Student: The target is an ECF-subfamily sigma-24 subunit of RNA polymerase from Xanthobacter. Its site is mostly helical, mixing hydrophobic side chains with several arginines.

The target sequence is MRSPTQHECSVTSHRKVHALVDRVAAGDLHAFEELYRLTSPKLYGLVLRLLRRPELAGEALRQAYRRIRAEAHTLRPQEDPVCWMAAVARSCALDMAWKRPVGDAFEPFDAAQRGEDPLASERRSPALIRLLACLGKLPEERRRMVLLAFYDGWNREALSIYFDAPVAAIRAWMARSVSQLGECMGRRT

The starting 84-residue minibinder is MKLSKEEFKYVTGFLRAAFAVIRYIEEGGYEGLSPEEIRELVNESISAFEEMAEDYEDSLDELSEELKQELYDLAIEIYEDFQS

Backbone model:
Amino acid sequence: MRSPTQHECSVTSHRKVHALVDRVAAGDLHAFEELYRLTSPKLYGLVLRLLRRPELAGEALRQAYRRIRAEAHTLRPQEDPVCWMAAVARSCALDMAWKRPVGDAFEPFDAAQRGEDPLASERRSPALIRLLACLGKLPEERRRMVLLAFYDGWNREALSIYFDAPVAAIRAWMARSVSQLGECMGRRT
Amino acid sequence: MKLSKEEFKYVTGFLRAAFAVIRYIEEGGYEGLSPEEIRELVNESISAFEEMAEDYEDSLDELSEELKQELYDLAIEIYEDFQS
């Protein structure tokens, strides 16, 4: 069982990371600290480039490692742990980027926030706001599946291995998720 | 309600165009992309996806020029949102 491509993630260098994730799943706090030391610079850079604000990036990174720790038991032996962790971090960063709005408004993140920054009052692209909001309505696992497919370029066989599910289930889940995105993006309610 | 082939192209095209820009930023890409460079980034992303899409009931043929223009506009807007 091989990952579908290895262009973006080196499988050989990640074996130490995989062993740490396995120990984290078993509750080993020292393994978690070491995992953080080894991987957090890369994940922070990823999150910071998406969020562009260090205080938001720090919050997203903490959320990402909480989820990584909680879901460490789901990582399969044949999966690339760094790609898996990057997908979690990306999902957390996108959630942070717009905050799930109370009332469907997308607002910029800023500690100075309160409309005192002239650029903070400018409207962002309605299409972008709608796309991100619609992605945020998917359950996290389905959003992750969509990102792996459309962001990372994974085919259905790779997703089948990742989710430990038959290709037919992946097809059904993807069709439902794309349909849900289409309904959300096509409606202006 | 079932997605039509055209609705499927629309949704997946928007995902690919948006993610082309977001991926470029995530990977530490060159700052200061011109609109023409953004359009090329979108074209590369769409072409790579069209090669992967053979498993769909109707293959993703060429996107219409109208849809392509919408995707370029989306990508440019997204890129500008990530600039300060």
């Amino acid at each position: 069982m091989r990952s579908p491509t290895q262009h973006e993630c080196s499988v050989t260098s990640h074996r130490k990371v995989h062993a740490l994730v396995d120990r984290v799943a078993a509750g080993d706090l020292h393994a978690f600290e070491e995992l953080y030391r080894l991987t957090s610079p890369k994940l922070y850079g990823l999150v910071l480039r998406l969020l562009r604000r260090p205080e938001l990036a720090g919050e997203a990174l903490r959320q990402a490692y909480r989820r990584i720790r909680a879901e460490a038991h789901t990582l399969r032996p044949q999966e690339d742990p760094v790609c898996w962790m990057a997908a979690v971090a990306r999902s957390c960063a996108l959630d942070m980027a717009w905050k799930r709005p109370v009332g469907d408004a997308f607002e910029p993140f800023d500690a100075a926030q309160r409309g005192e920054d002239p650029l903070a009052s400018e409207r962002r692209s309605p299409a972008l706001i709608r796309l991100l909001a619609c992605l945020g309505k998917l359950p996290e696992e389905r959003r992750r599946m969509v990102l792996l497919a459309f962001y990372d370029g994974w085919n259905r066989e790779a997703l089948s291995i990742y989710f430990d599910a038959p290709v037919a289930a992946i097809r059904a889940w993807m069709a439902r998720s794309v349909s849900q995105l289409g309904e959300c993006m096509g409606r202006r309610t | 309600m079932k997605l039509s082939k055209e609705e499927f192209k629309y949704v997946t095209g928007f995902l690919r165009a948006a993610f082309a820009v977001i991926r470029y930023i995530e990977e530490g890409g060159y700052e200061g992309l011109s609109p023409e460079e953004i359009r090329e980034l979108v074209n590369e992303s769409i072409s790579a996806f069209e090669e992967m899409a053979e498993d769909y009931e109707d293959s993703l043929d060429e996107l219409s020029e109208e849809l392509k223009q919408e995707l370029y506009d989306l990508a440019i807007e997204i890129y500008e949102d990530f600039q300060s």

What are the edits judged on?

Tutor: Both the structures and the changes in binding are computed, not measured. Each mutant is compared with the working design, the best so far.

Student: After R23K, how well does the binder bind?

Tutor: Probably better than before. In the binder's first helix, R23 rests against target Y151 and hydrogen-bonds to its backbone. The shorter lysine loses that bond but touches both Y151 and target H7, while binder D55 gains contact with target R171. These additions may outweigh the loss. R23K joins the working design.

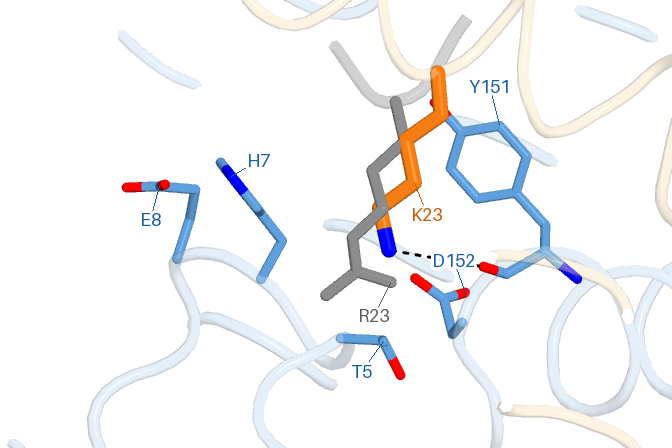
R23K near target H7, Y151 and D152, with the old side chain gray, the new one orange and target residues blue. Throughout, dashed lines are the polar contacts of just the one model drawn; the text goes by what most predictions agree on, which may be fewer bonds.

Student: Does Y10I with I78M bind more tightly or more loosely?

Tutor: Far more loosely, by prediction. Binder Y10, in helix 1, lies against target R187, and I78, in helix 3, grazes target S125, A127 and L128. The mutant cannot be placed reliably, and neither edit can be blamed alone.

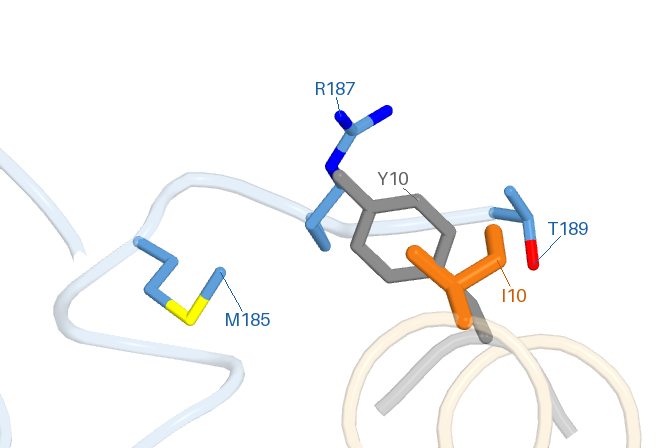
Y10I beside target M185, R187 and T189.

Student: Do K23R and D81K make it stick better?

Tutor: No, predicted binding is worse. Restoring R23 gives up target H7. In helix 3, D81K loses a salt bridge to target R124 and a hydrogen bond to the backbone of S125, leaving a positive charge beside an arginine. Both edits may contribute.

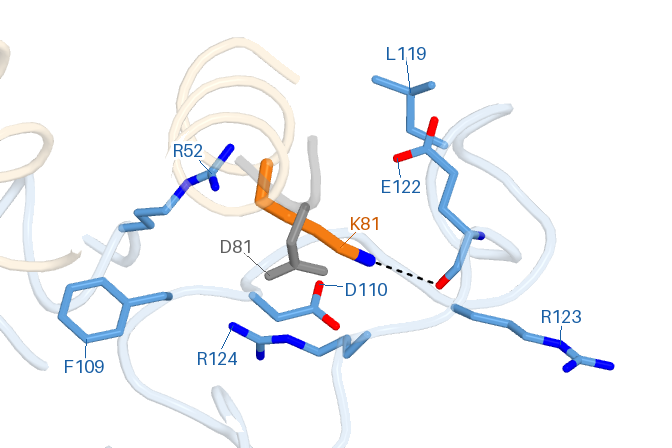
D81K near target R52, R123 and R124.

Student: Is F19L beneficial, detrimental or neutral?

Tutor: Strongly detrimental in the model. Binder F19, in helix 1, nestles among target L135, L147, F150 and Y151. Leucine yields no dependable complex, perhaps because it cannot fill this hydrophobic patch as a flat ring does.

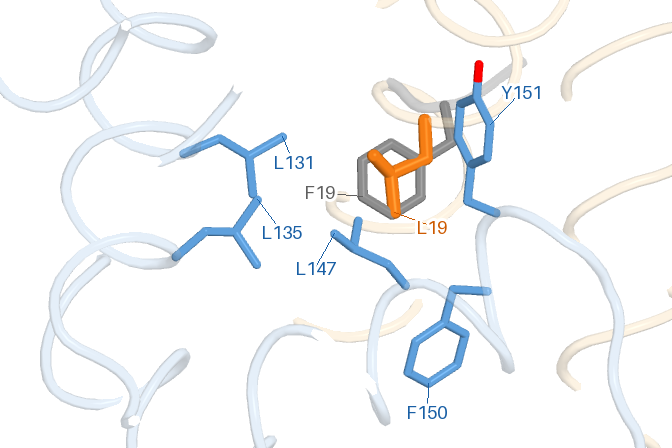
F19L among target L135, L147, F150 and Y151.

Student: How well does it bind after F19M?

Tutor: Probably far less well. Methionine is hydrophobic and flexible, yet the model finds no convincing placement. Greasiness alone seems insufficient to replace the ring against target F150 and Y151.

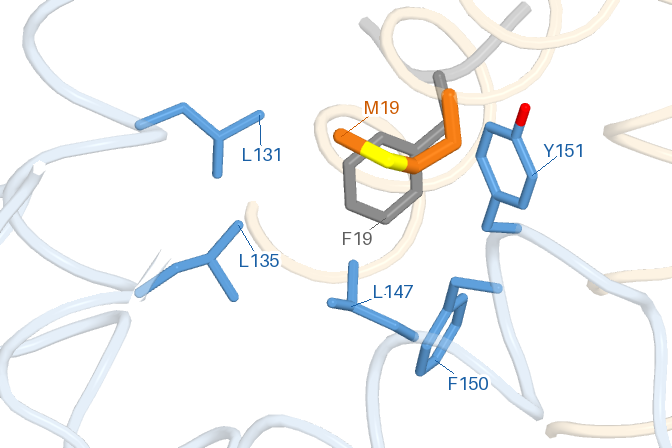
F19M among target L135, L147, F150 and Y151.

Student: Is the E26F mutant tighter or looser?

Tutor: Neither; it should bind about as well. Binder E26, in helix 1, touches target L46, forms a salt bridge with R90 and hydrogen-bonds to Y151. Phenylalanine trades these for contact with target L50, while binder E27 takes over bonding to Y151, which may compensate. The working design keeps E26.

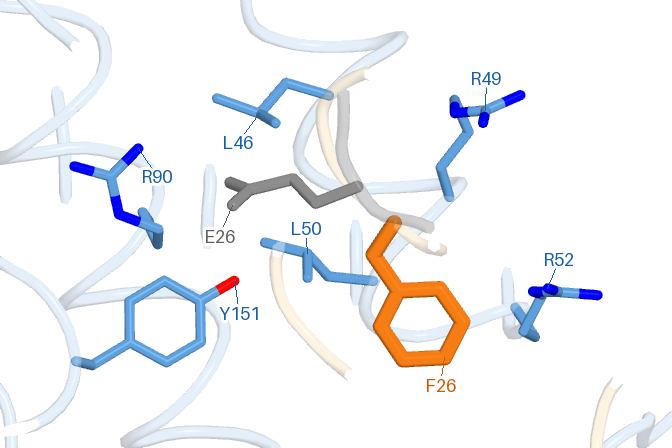
E26F near target L46, L50, R90 and Y151.

Student: Does F19A improve binding?

Tutor: No, it is predicted to make it much worse, with no trustworthy bound arrangement. A methyl group presumably leaves most of the ring's space by target L135 and L147 empty.

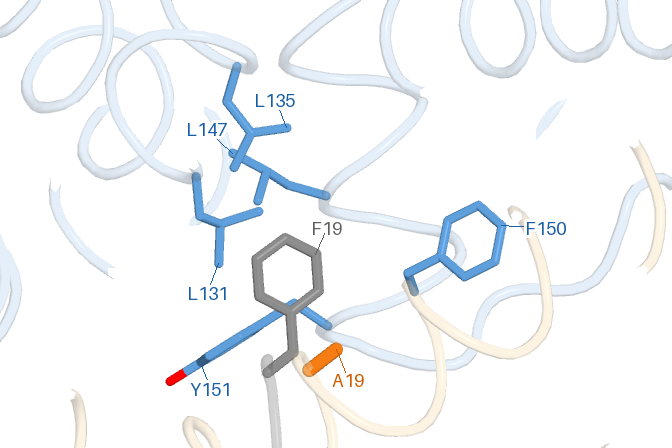
F19A among target L135, L147, F150 and Y151.

Student: Which label fits F19Y?

Tutor: Severely detrimental, as computed. The ring survives, but the binder no longer docks with any certainty. The added hydroxyl may be too bulky or too polar for the patch that phenylalanine occupies.

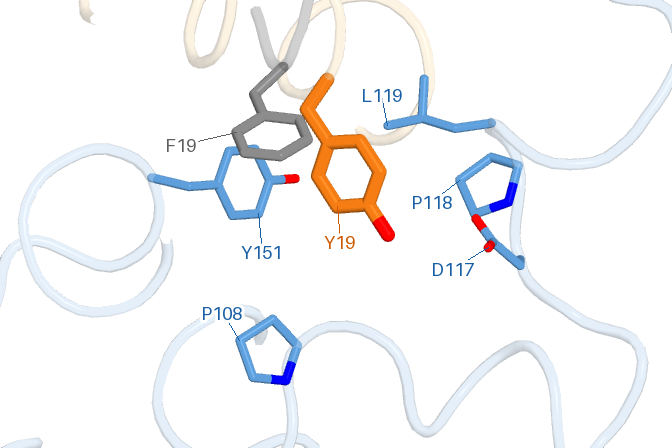
F19Y with target P108, L119 and Y151, the old binder overlaid on the new pose.

Student: How does binding fare after L74W?

Tutor: Probably much worse. Binder L74, in helix 3, sits against target A127, whereas tryptophan only brushes R187. Binder I78 gains target L128, but D81 loses its salt bridge to target R124, suggesting that the large ring unsettles this helix.

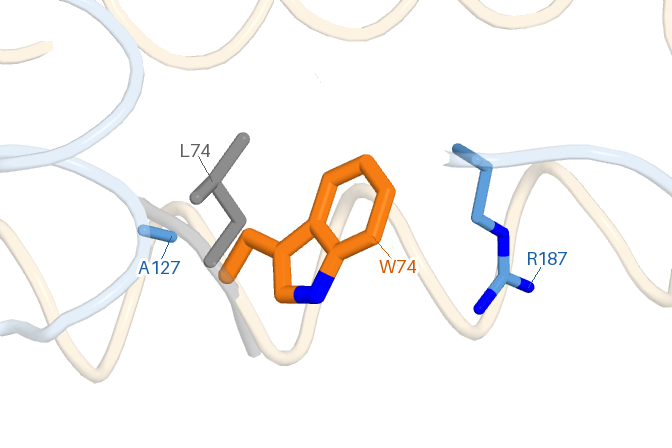
L74W with target A127 and R187.

Student: Do I22Y and F82Q tighten or loosen binding?

Tutor: They tighten it, the model predicts. In helix 1, I22 only skims the target, while Y22 settles against target L50 and Y151. In helix 3, Q82 trades the phenylalanine's contacts with target R52 and L128 for contact with R49 and a hydrogen bond to its backbone. The binder also shifts, gaining and losing contacts elsewhere, so neither edit earns sole credit. Both enter the working design.

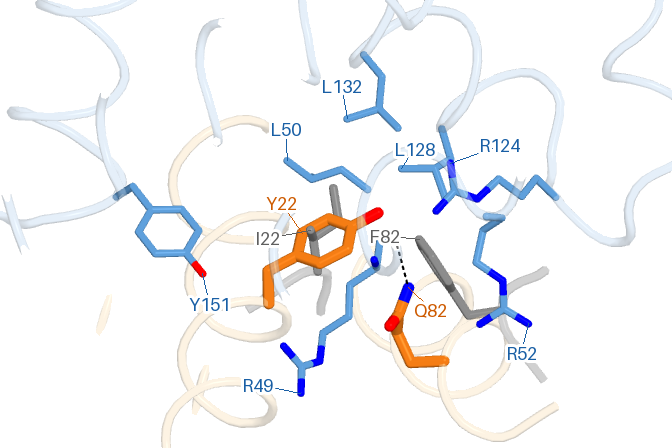
I22Y and F82Q near target R49, L50, R52, L128 and Y151.

Student: Does F8M make it stick better?

Tutor: No, predicted binding stays roughly where it was. In helix 1, methionine meets target V178 more fully than F8 does, but binder L3 loses its contact there, possibly an even trade. F8 stays.

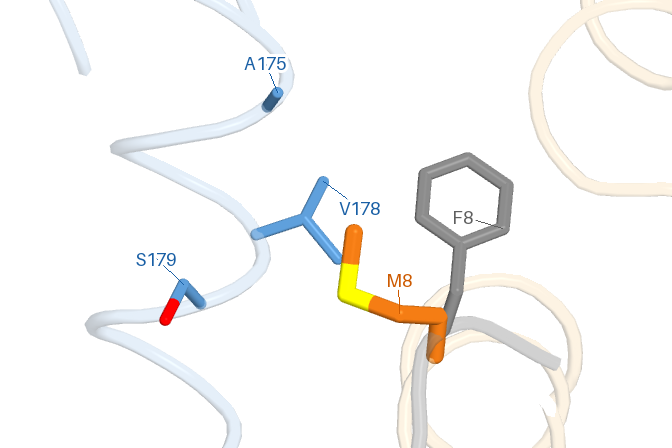
F8M beside target A175, V178 and S179.

Student: How would you label I25F?

Tutor: Beneficial, by prediction. Binder I25, in helix 1, hardly reaches target R49, while phenylalanine lies against it. An aromatic face suits arginine's flat, charged end, which may explain the gain. The working design takes I25F.

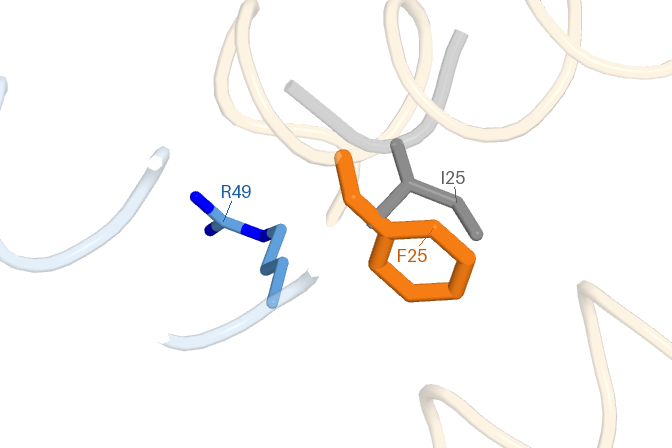
I25F beside target R49.

Student: How well does it bind with Y10F and D81A?

Tutor: Probably far less well, and no reliable complex emerges. In the working design, Y10 touches target M185, while D81 touches target R124 and forms a salt bridge with R52. Losing that charge is a plausible cause, but the missing hydroxyl could matter too.

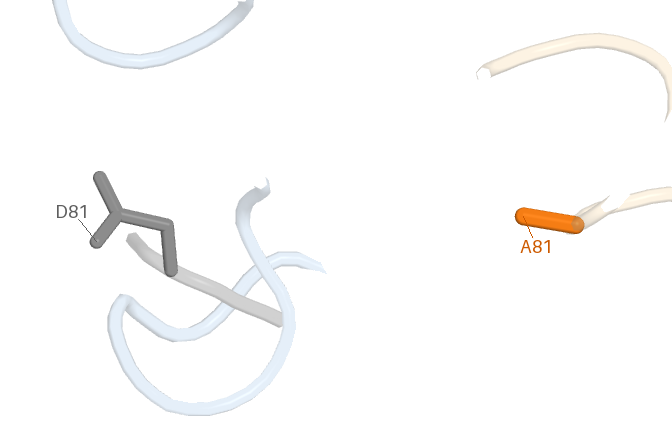
D81A with the old binder overlaid on the new pose and no target residue near enough to draw.

Student: Is Q82Y tighter or looser?

Tutor: Much looser, in the model. Tyrosine keeps the bond to the backbone of target R49 and adds contact with R52, but loses glutamine's bond to the R49 side chain. Binder R16 also loses its bond to the backbone of target F150. The extra packing apparently cannot repay these losses.

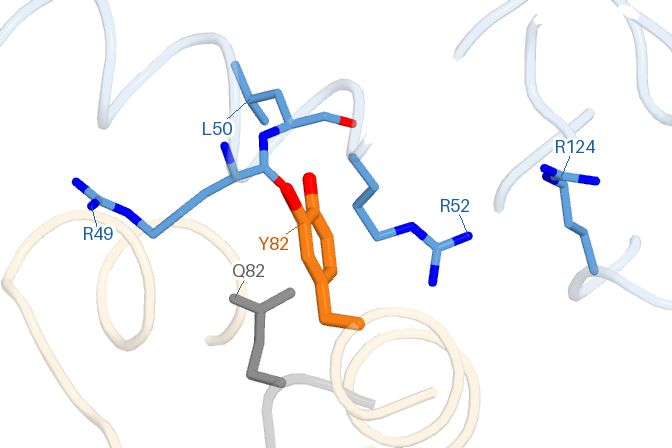
Q82Y near target R49, L50, R52 and R124.

Student: Does F19L with M52W improve binding?

Tutor: No, expected binding is far worse, and the binder's placement is uncertain. Binder M52, in helix 2, has no steady target contact to lose. Removing the F19 ring from its patch could suffice, given the earlier F19L mutant.

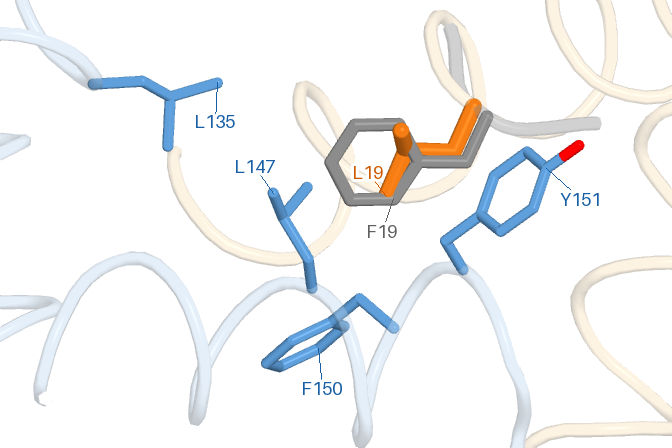
F19L among target L135, L147, F150 and Y151.

Student: Is K2S with M52W beneficial, detrimental or neutral?

Tutor: Highly detrimental, as modelled. Binder position 2, in the opening loop, makes no lasting target contact either way. Unlike methionine, W52 reaches target A149, F150, R156, L159 and M174, so the contacts do not explain the drop.

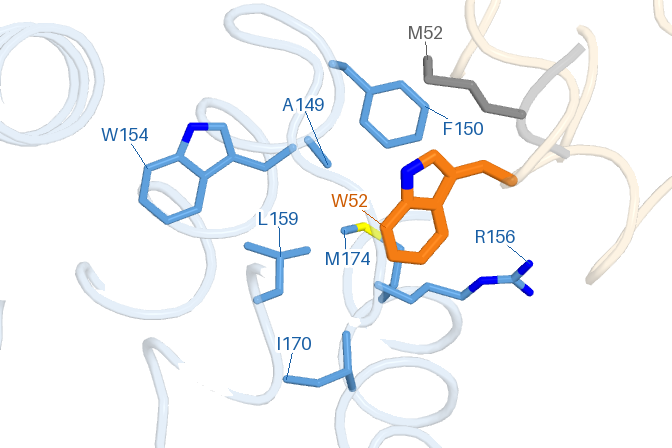
M52W near target A149, F150, R156 and M174, the old binder overlaid on the new pose.

Student: How well does the current working design bind with F19L alone?

Tutor: Probably far less well, again without a credible bound structure. The edits adopted at binder positions 22, 25 and 82 apparently cannot make up for losing the ring's hydrophobic contacts.

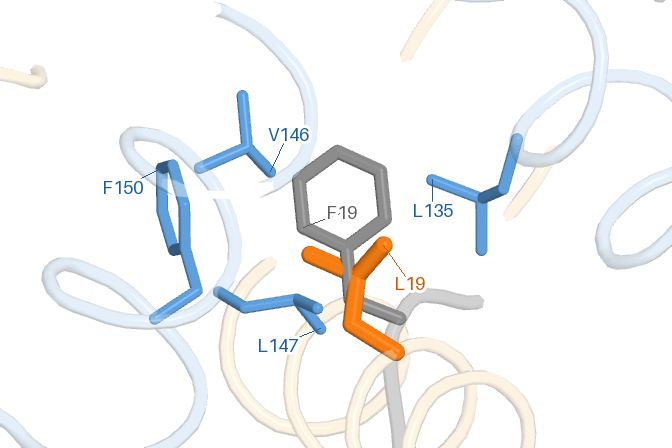
F19L near target L135, V146, L147 and F150, the old binder overlaid on the new pose.

Student: Does M52W alone bind more tightly or more loosely?

Tutor: Far more loosely, the model predicts, so the earlier drop does not require K2S. Tryptophan adds contacts with target A149, R156, L159 and M174, but binder Q82 loses its bond to the backbone of target R49. The bulk may nudge the rest of the interface out of place.

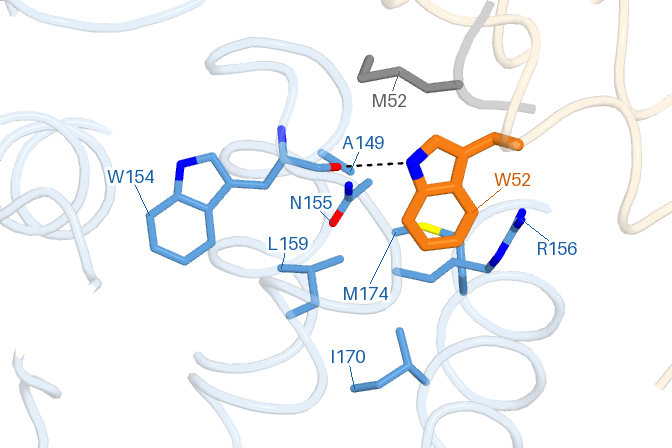
M52W near target A149, R156, L159 and M174, the old binder overlaid on the new pose.

Student: Which design is best overall?

Tutor: The one carrying I22Y, R23K, I25F and F82Q. It is predicted to bind far better than the start, with a confidently modelled interface.

Its sequence is MKLSKEEFKYVTGFLRAAFAVYKYFEEGGYEGLSPEEIRELVNESISAFEEMAEDYEDSLDELSEELKQELYDLAIEIYEDQQS

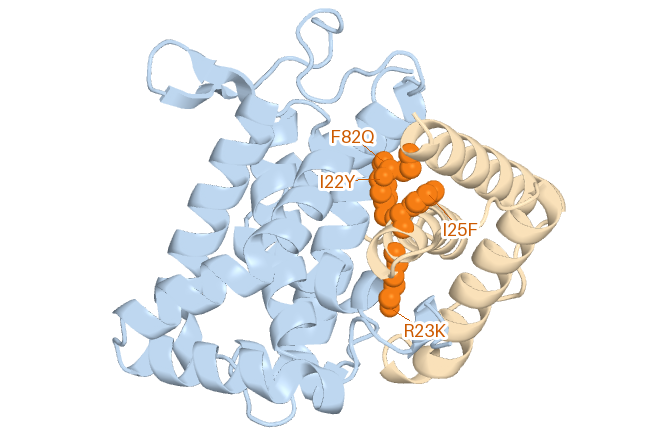
The whole complex, target pale blue and binder pale orange, with side chains that differ from the start as orange spheres.

Student: What does this target want from a binder?

Tutor: The predictions favor a hydrophobic face on helix 1, centered on F19 against target L135, L147, F150 and Y151. Binder L15 and helix 2's F49 also cover target F150, while binder Y10, V11 and F14 extend the face along target V178, L181 and M185. Aromatics at binder 22 and 25 meet target L50, Y151 and R49, and lysine is preferred to arginine at 23.

Around that core, binder E26, D55 and D81 pair with target R90, R156 and R52 respectively, though E26 appears replaceable. Glutamine at 82, adopted together with Y22, hydrogen-bonds to target R49.

The predictions argue against replacing F19, even with tyrosine, against tryptophan at 52 or 74, and against tyrosine at 82. Removing the acid at 81 also looks risky, although that evidence comes only from paired edits.